The target was a HicB-like antitoxin domain protein from Chloroflexota, with this sequence: MRVYQFTVIIERQPEGEYLVSVPALPGCYTEGRTLEEAREMAVDAIRAYCASLLKHGDPIPVEFPREQFVGRLSVDLEPA

The starting binder was an antibody Fv: VH: QVQLQQPGAELVKPGASVKLSCKASGYTKGFYADHWVKQRPGHGLEWIGEIFTVIGLANYNEKIQKKATLTADKSSSTAFMQLSSLTSEDSAVYYCARRFFARNKIVWGAGTTVTVSS VL: DILLTQSPAILSVSPGERVSFSCRASQSVDRYLHWYQQRTNGSPRLLIKYTSRSESGIPSRFSGSGSGTDFTLSINSVESEDIANYYCQQDYSFPRTFGSGTKLEIK

The predicted pose of the binder on its target:
């Protein structure tokens, strides 16, 4: 059994749910009613996605342990 | 609300093929898999396979003779299962089910009854 | 393949009684064990997911428990509408498998 690590981005929605996206796995989205449920659902979704890749001999995207920075940038644009 | 529409019945001859459809209506976004399940009269449920449209991969039950090919048409939100080289052993109800990984919800179709007879 | 063994094959009880359905896996399925109800001529209906989590809209009389290889579905007060076949199902590993089923009959 090989252990893989994936970065997840969890955003709390206006309605209170937590939406999860997985940058390394395009289209792999899930959600939960709490942060803990969202983490659990993400594990389930990642597991399903990757198990299908493995069954077909496709590579699992590998995330190297690297420092990441997430932020907002202000960009001025000229009016069209 | 998501609903899955399947034709009610298909009558086919031995040796022929049939393509079963499973059309989703309602909300269809997100990460999901479409599963196909066989149930012969008087028998339990048997998993045939699943297709993940987002990844473009189908997984099949390797313990069963290869009868099925799973495909999907994303634009019409329709999953398909083609069954080939039909025999009387293939007479069964075939269900499709869509499993959404958001909140792990599943929706079942009403099933298509396939009858293989001369 | 993970074999799911359900026992007994038939449960016959009176209305209001508590019943339990057993499902034993041939190897661990962690928490990935789900319970379905299927009425005569009906589609499977998910009752309990991930061993013990109730699906939306399922009556509270249904509950699930267990872990690893031994799982139980319980109805704490059986009603006539509960006449059906009950199946456990695992999606821990390929292929996905269903149990053999337990038929519930009401006297």
């Amino acid at each position: 059994m090989r252990v893989y690590q994936f970065t997840v981005i969890i955003e709390r929605q206006p309605e209170g749910e937590y939406l999860v996206s997985v940058p390394a796995l395009p289209g792999c989205y899930t959600e939960g009613r709490t942060l803990e449920e969202a983490r659990e659902m993400a594990v389930d979704a990642i597991r399903a996605y990757c198990a299908s890749l493995l069954k077909h001999g496709d590579p699992i995207p590998v995330e190297f342990p690297r420092e990441q920075f997430v932020g907002r940038l202000s960009v001025d644009l000229e009016p069209a | 609300q998501v609903q899955l529409q399947q034709p009610g019945a298909e009558l086919v001859k031995p040796g022929a093929s049939v393509k079963l459809s499973c059309k989703a209506s309602g909300y269809t976004k997100g990460f999901y898999a479409d599963h196909w399940v066989k149930q012969r009269p008087g028998h339990g449920l048997e998993w045939i396979g699943e297709i993940f449209t987002v990844i473009g991969l189908a997984n099949y039950n390797e313990k069963i003779q290869k009868k099925a090919t799973l495909t999907a048409d994303k634009s019409s939100s329709t999953a398909f299962m083609q069954l080939s080289s039909l025999t009387s052993e293939d007479s069964a109800v075939y269900y499709c089910a869509r499993r959404f990984f958001a909140r792990n919800k599943i929706v079942w179709g009403a099933g298509t009854t396939v009858t293989v007879s001369s | 393949d993970i074999l799911l063994t359900q026992s007994p094959a038939i449960l016959s009880v009176s209305p209001g009684e508590r019943v339990s359905f057993s499902c034993r896996a041939s190897q661990s399925v962690d928490r990935y064990l789900h319970w379905y109800q299927q009425r005569t001529n009906g589609s499977p209906r998910l009752l309990i997911k991930y061993t013990s989590r109730s699906e939306s809209g399922i009556p509270s009389r249904f509950s699930g428990s267990g872990s690893g290889t031994d799982f139980t579905l319980s109805i704490n007060s059986v009603e006539s509408e509960d006449i059906a076949n009950y199946y456990c199902q695992q999606d821990y590993s390929f292929p996905r498998t269903f149990g053999s089923g337990t038929k519930l009959e009401i006297k």

The site comprised a helical face spanning target Glu37 to His56 and a neighbouring loop and strand from Pro26 to Arg33. Binder residues are marked VH or VL and numbered sequentially along each chain; unmarked residues belong to the target. All structures and outcomes were computed, not measured.

The first trial changed VH Phe52 to Met, VL Tyr50 to His and VL Phe94 to His. The original rings had touched, respectively, Ala48 and Ser52, Met41 and Asp44, and Ala51 and Lys55. Following these replacements, predicted binding was reduced. No reliable binding geometry emerged, so the loss could not be localized.

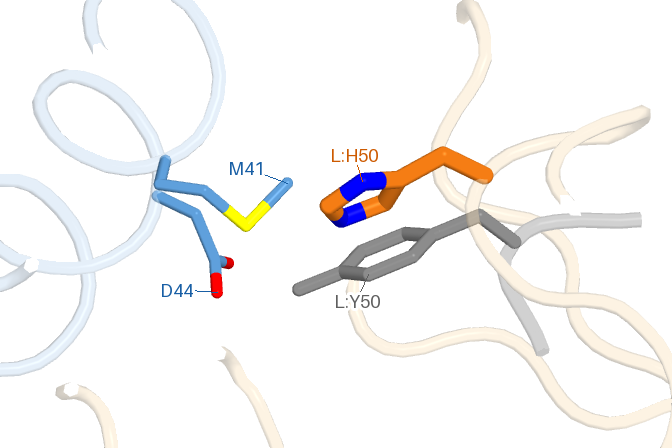
VL Tyr50 to His beside Met41 and Asp44, with the old side chain gray, the new one orange and target residues blue. Each close-up shows one of several predicted models, with close polar atoms joined by dashes; only those that persist from model to model count as bonds in the text.

The second trial changed VH Phe31 to Thr, VH Ala102 to Asn and VL Tyr32 to Glu. These had lain, in turn, against the Cys28, Ala45 and Tyr49 patch, Glu31, and Arg47. The variant was predicted to bind less strongly than the starting sequence. Its placement was uncertain, but exchanging two rings for polar groups may have cost nonpolar packing.

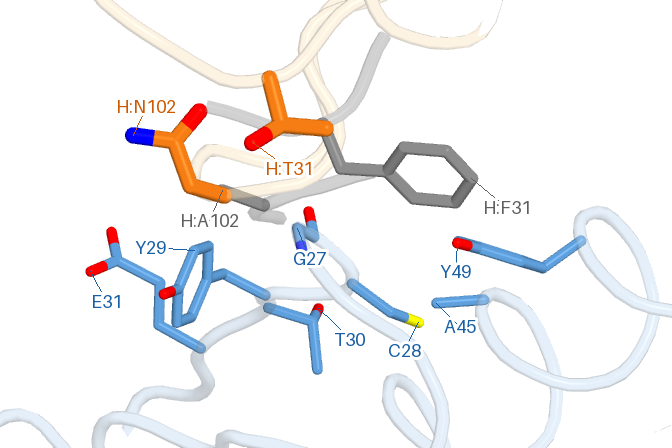
VH Phe31 to Thr and VH Ala102 to Asn, overlaid on the earlier pose near Cys28, Glu31 and Tyr49.

The third trial changed VH Phe101 to Gly and VL Arg53 to Tyr. The phenylalanine had covered Asp44, Ala45 and Ala48, and the arginine had paired with Glu40. The changes decreased predicted affinity. No dependable complex was obtained; either the missing ring or the missing charge could have been responsible.

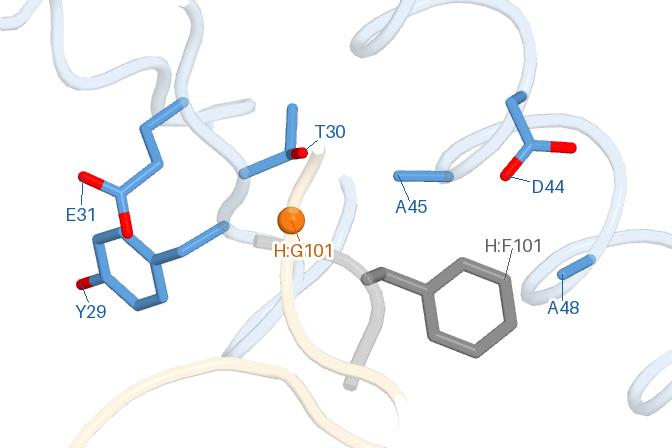
VH Phe101 to Gly near Asp44, Ala45 and Ala48.

The fourth trial changed VH Gly30 to Phe, VH Phe31 to Met and VH Ala33 to Ser. Only VH Phe31 had made steady contact, with Cys28, Ala45 and Tyr49. Computed affinity moved upward, and the variant became the parent sequence. VH Phe30 covered Leu19, Tyr29, Thr30 and Glu31, while VH Met31 kept the old packing and formed a backbone hydrogen bond with Tyr29. VH Ser33 stayed clear of the target, so the gain probably came from its two neighbours engaging the strand.

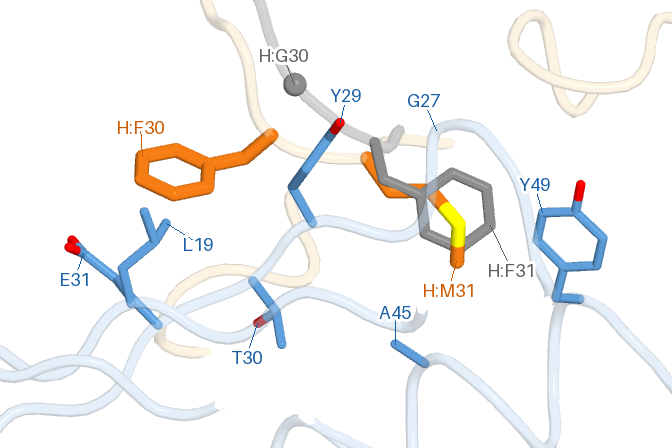
VH Gly30 to Phe and VH Phe31 to Met near Leu19, Tyr29 and Tyr49.

The fifth trial changed VH Asn59 to Gly, VH Asn104 to Trp and VL Tyr92 to Arg. VH Asn59 had hydrogen-bonded to Ser52 and His56, VH Asn104 had touched Met41, and VL Tyr92 had rested on Arg47. The result was predicted to be a poorer binder. The hydrogen bonds vanished, the tryptophan made little contact, and the new arginine lay near Arg47, where repulsion was likely.

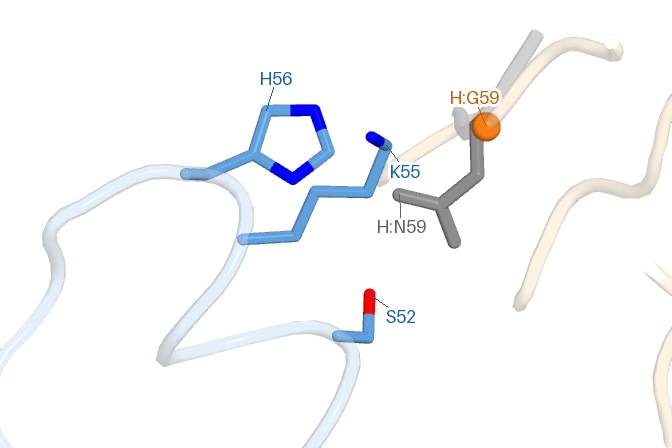
VH Asn59 to Gly near Ser52, Lys55 and His56.

The sixth trial changed VH Phe52, which lay on Ala48 and Ser52, to Leu, and VL Tyr32, which lay on Arg47, to Phe. Predicted binding was enhanced, and both replacements were kept. The leucine only grazed the helix and the phenylalanine retained Arg47. However, VH Ile55 reached Leu53 and VH Asn104 hydrogen-bonded to Asp44, suggesting that the loops had settled into a better fit.

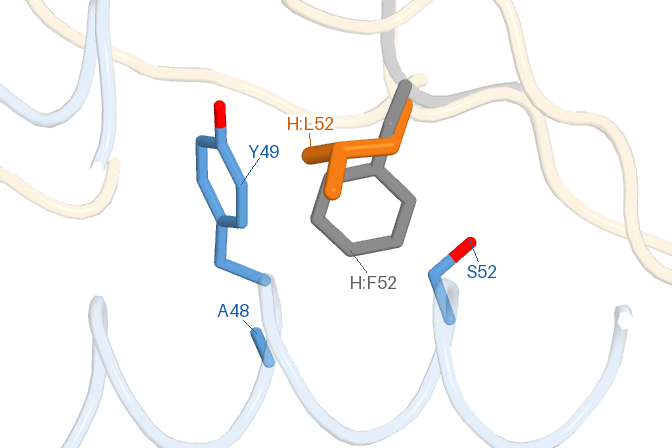
VH Phe52 to Leu near Ala48, Tyr49 and Ser52.

The seventh trial changed VH Phe30 to Gly, VH Met31 to Phe and VH Asn104 to Phe. The first two had held the region around Tyr29, and the third had contacted Met41 and Asp44. The variant was expected to bind less strongly than the parent sequence. VH Gly30 lost its hold on the strand, and the hydrogen bonds to Tyr29 and Asp44 disappeared. The ring at VH 104 found little packing in return.

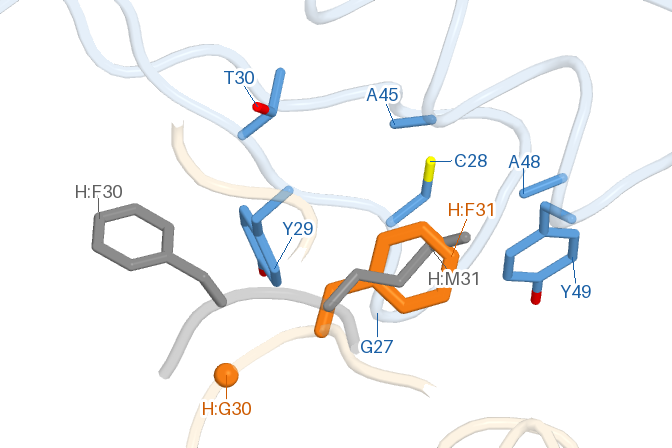
VH Phe30 to Gly and VH Met31 to Phe near Cys28, Tyr29 and Tyr49.

The eighth trial changed VH Val54, against Gly27 and Tyr49, to Leu, and VH Asn104, against Met41 and Asp44, to Gly. The pair increased predicted affinity and was carried forward. The leucine extended to Cys28, VH Arg103 reached Glu17, and VL Phe32 met Asp44. Glycine gave up a hydrogen bond but may have let its loop adjust.

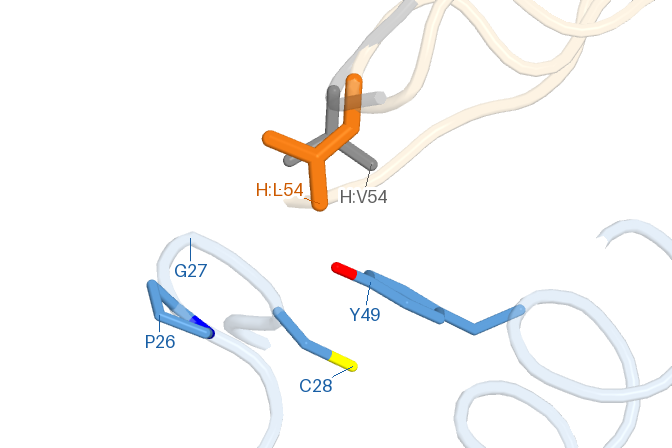
VH Val54 to Leu near Gly27, Cys28 and Tyr49.

The ninth trial changed VH Leu57 to Lys and VL Arg53 to Lys. The leucine had packed against Ser52, Leu53 and His56, and the arginine had paired with Glu36 and Glu40. Computed affinity moved sharply downward. No credible arrangement was found, but putting a charge against the nonpolar Leu53 seemed the more disruptive change.

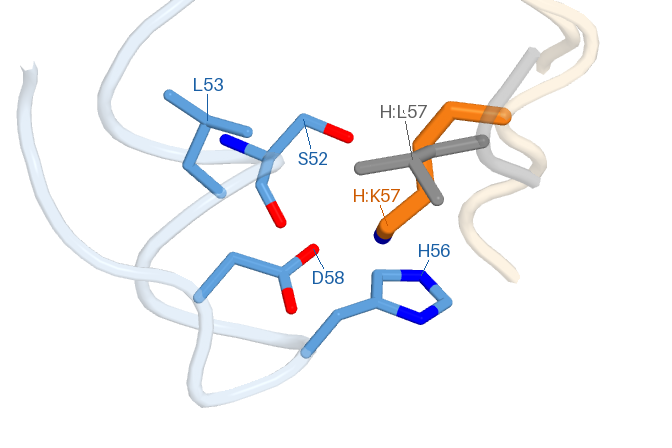
VH Leu57 to Lys, overlaid on the earlier pose near Ser52, Leu53 and His56.

The tenth trial changed VH Phe30, which spanned Leu19 and Tyr29 to Glu31, to Met, and VH Arg103, which formed salt bridges with Glu17 and Glu31, to Leu. This left a poorer predicted binder. Methionine touched the same residues as the ring had, and leucine kept a backbone hydrogen bond with Glu31. The lost salt bridges were therefore a plausible cause.

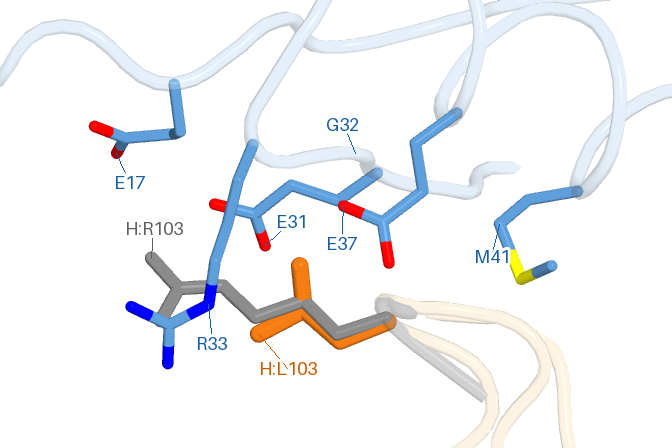
VH Arg103 to Leu near Glu17, Glu31 and Arg33.

The eleventh trial changed VH Lys29 to Thr and VL Tyr50 to Ile. The lysine had only brushed Leu19, Gly27 and Tyr29, whereas the tyrosine had packed on Met41 and hydrogen-bonded to Asp44. Predicted binding was greatly reduced. The complex was poorly defined, but both replacements of VL Tyr50 had now accompanied losses, suggesting that its ring and hydroxyl mattered.

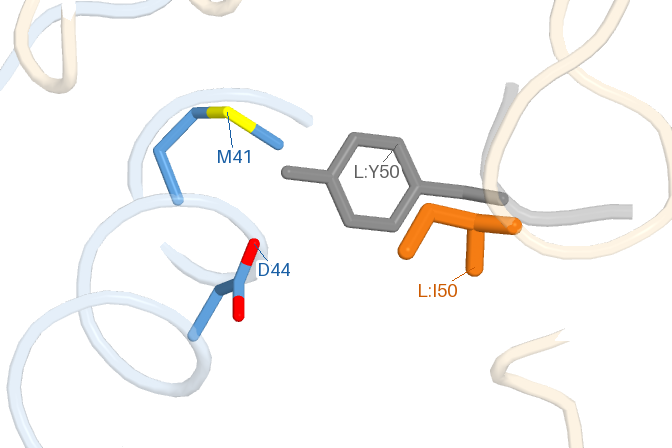
VL Tyr50 to Ile, overlaid on the earlier pose beside Met41 and Asp44.

The twelfth trial changed VH Lys105 to Arg, VL Thr51 to Ala and VL Arg53 to Lys. Only the last had steadily engaged the target, at Glu36 and Glu40. The variant was predicted to bind about as strongly as the parent sequence, which was retained. VL Lys53 scarcely reached Glu40, and the other two stayed out of contact. This tolerance pointed to VH Lys57 as the main liability in the ninth trial.

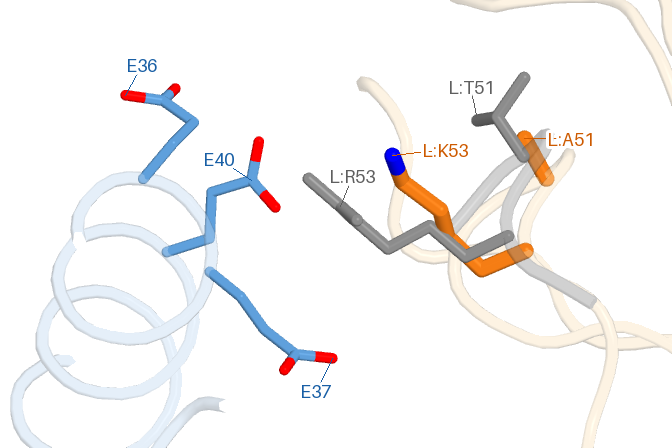
VL Arg53 to Lys and VL Thr51 to Ala near Glu36 and Glu40.

The thirteenth trial changed VH Ile55 to Lys, VH Leu57 to Phe and VL Phe94 to His. The two aliphatic residues had covered Tyr49, Ser52, Leu53 and His56 between them, and the ring had touched Ala51. The changes greatly decreased predicted affinity. No trustworthy structure resulted, though charge or extra bulk near Leu53 may have spoiled the fit.

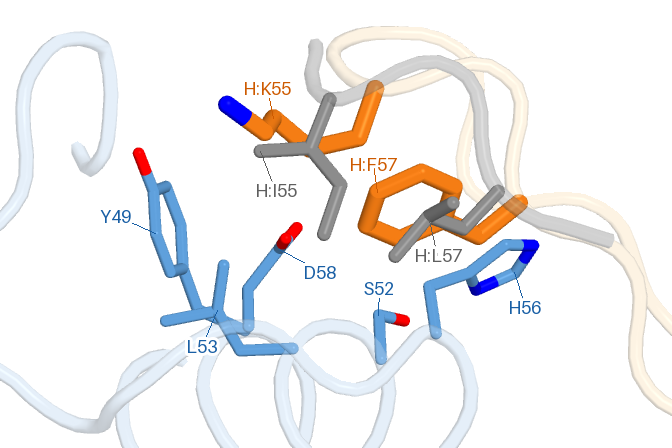
VH Ile55 to Lys and VH Leu57 to Phe near Tyr49, Leu53 and His56.

The fourteenth trial changed VH Phe30, on Leu19 and the strand, to Ile, and VH Phe101, on Thr30, Asp44, Ala45 and Ala48, to Tyr. Computed affinity moved downward. Tyrosine preserved the packing and added a backbone hydrogen bond with Glu31, but isoleucine reached only Tyr29 and Thr30. That smaller footprint, and a lost salt bridge between VH Arg103 and Glu17, may have outweighed the gain.

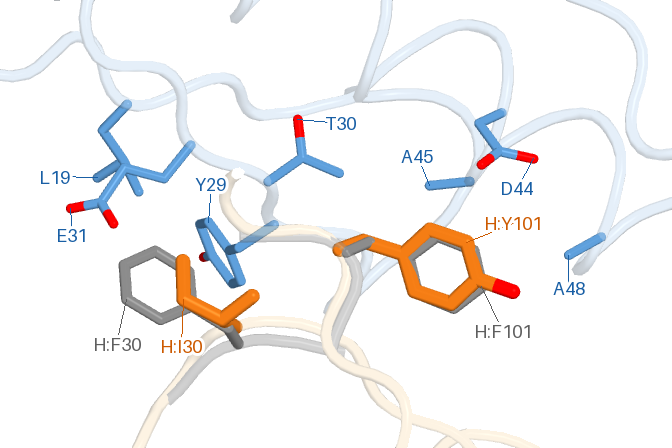
VH Phe30 to Ile and VH Phe101 to Tyr near Tyr29, Thr30 and Asp44.

The fifteenth trial changed VH Phe30 to Gly, VH Met31 to Phe and VH Tyr32 to Leu. The first two had gripped the region around Tyr29; the third had no steady contact. The result was a far poorer predicted binder. As in the seventh trial, packing at VH 30 and the hydrogen bond to Tyr29 were lost. VH Leu32 stayed off the target, and the contacts did not clearly explain the steeper fall.

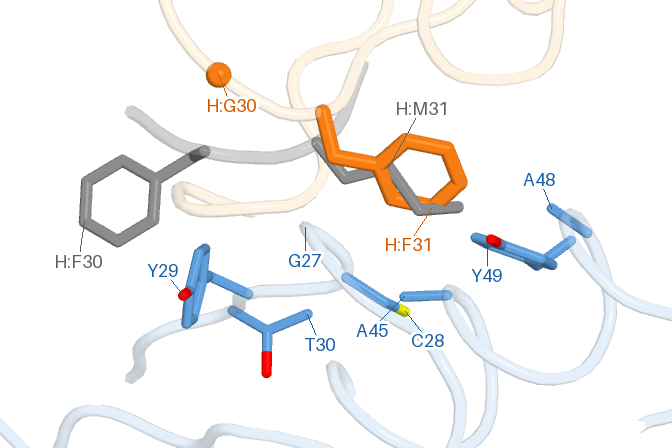
VH Phe30 to Gly and VH Met31 to Phe near Tyr29, Thr30 and Ala45.

The sixteenth trial changed VH Leu54 to Val, VL Phe32 to Tyr and VL Arg53 to Lys. These had contacted, in turn, Gly27, Cys28 and Tyr49; Asp44 and Arg47; and Glu36 and Glu40. Predicted binding was enhanced, and all three were kept. Valine relinquished Cys28, tyrosine held the same partners, and lysine paired with Glu40 alone. These contacts did not account for the improvement.

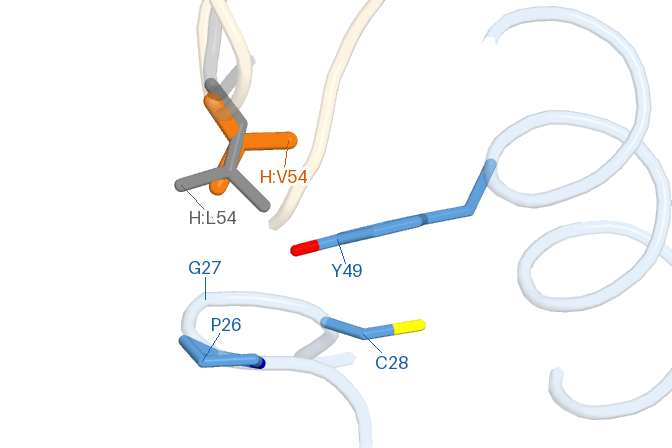
VH Leu54 to Val near Gly27, Cys28 and Tyr49.

This variant was the best overall, with a confidently modelled interface and far better predicted binding than the start: VH: QVQLQQPGAELVKPGASVKLSCKASGYTKFMYSDHWVKQRPGHGLEWIGEILTVIGLANYNEKIQKKATLTADKSSSTAFMQLSSLTSEDSAVYYCARRFFARGKIVWGAGTTVTVSS VL: DILLTQSPAILSVSPGERVSFSCRASQSVDRYLHWYQQRTNGSPRLLIKYTSKSESGIPSRFSGSGSGTDFTLSINSVESEDIANYYCQQDYSFPRTFGSGTKLEIK

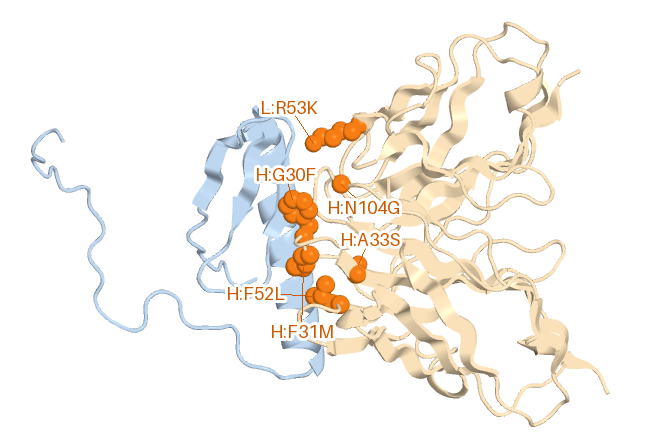
The final complex, with the target pale blue, the binder pale orange and side chains differing from the start as orange spheres.

Because replacements always came in groups, preferences at single positions remained inferences. The predictions favored a binder that held both strand and helix. Phe at VH 30 covered Leu19 and the strand, Met at VH 31 packed between Cys28 and Tyr49, and Phe at VH 101 bridged Thr30 and the helix. Aliphatic side chains at VH 52, 54, 55 and 57 suited the surface around Tyr49 and Leu53, with VH Asn59 bonding to Ser52 and His56. Aromatic rings at VL 32, 50, 92 and 94 lined the helix, and VL Tyr50 offered its hydroxyl to Asp44.

Positive charge was favored opposite acidic residues: VH Arg99 at Asp44, VH Arg103 at Glu31, and Lys or Arg at VL 53 beside Glu40. The predictions argued against charge near Leu53, a cation beside Arg47, bulky rings at VH 104, and stripping the side chain from VH 30 or VH 101.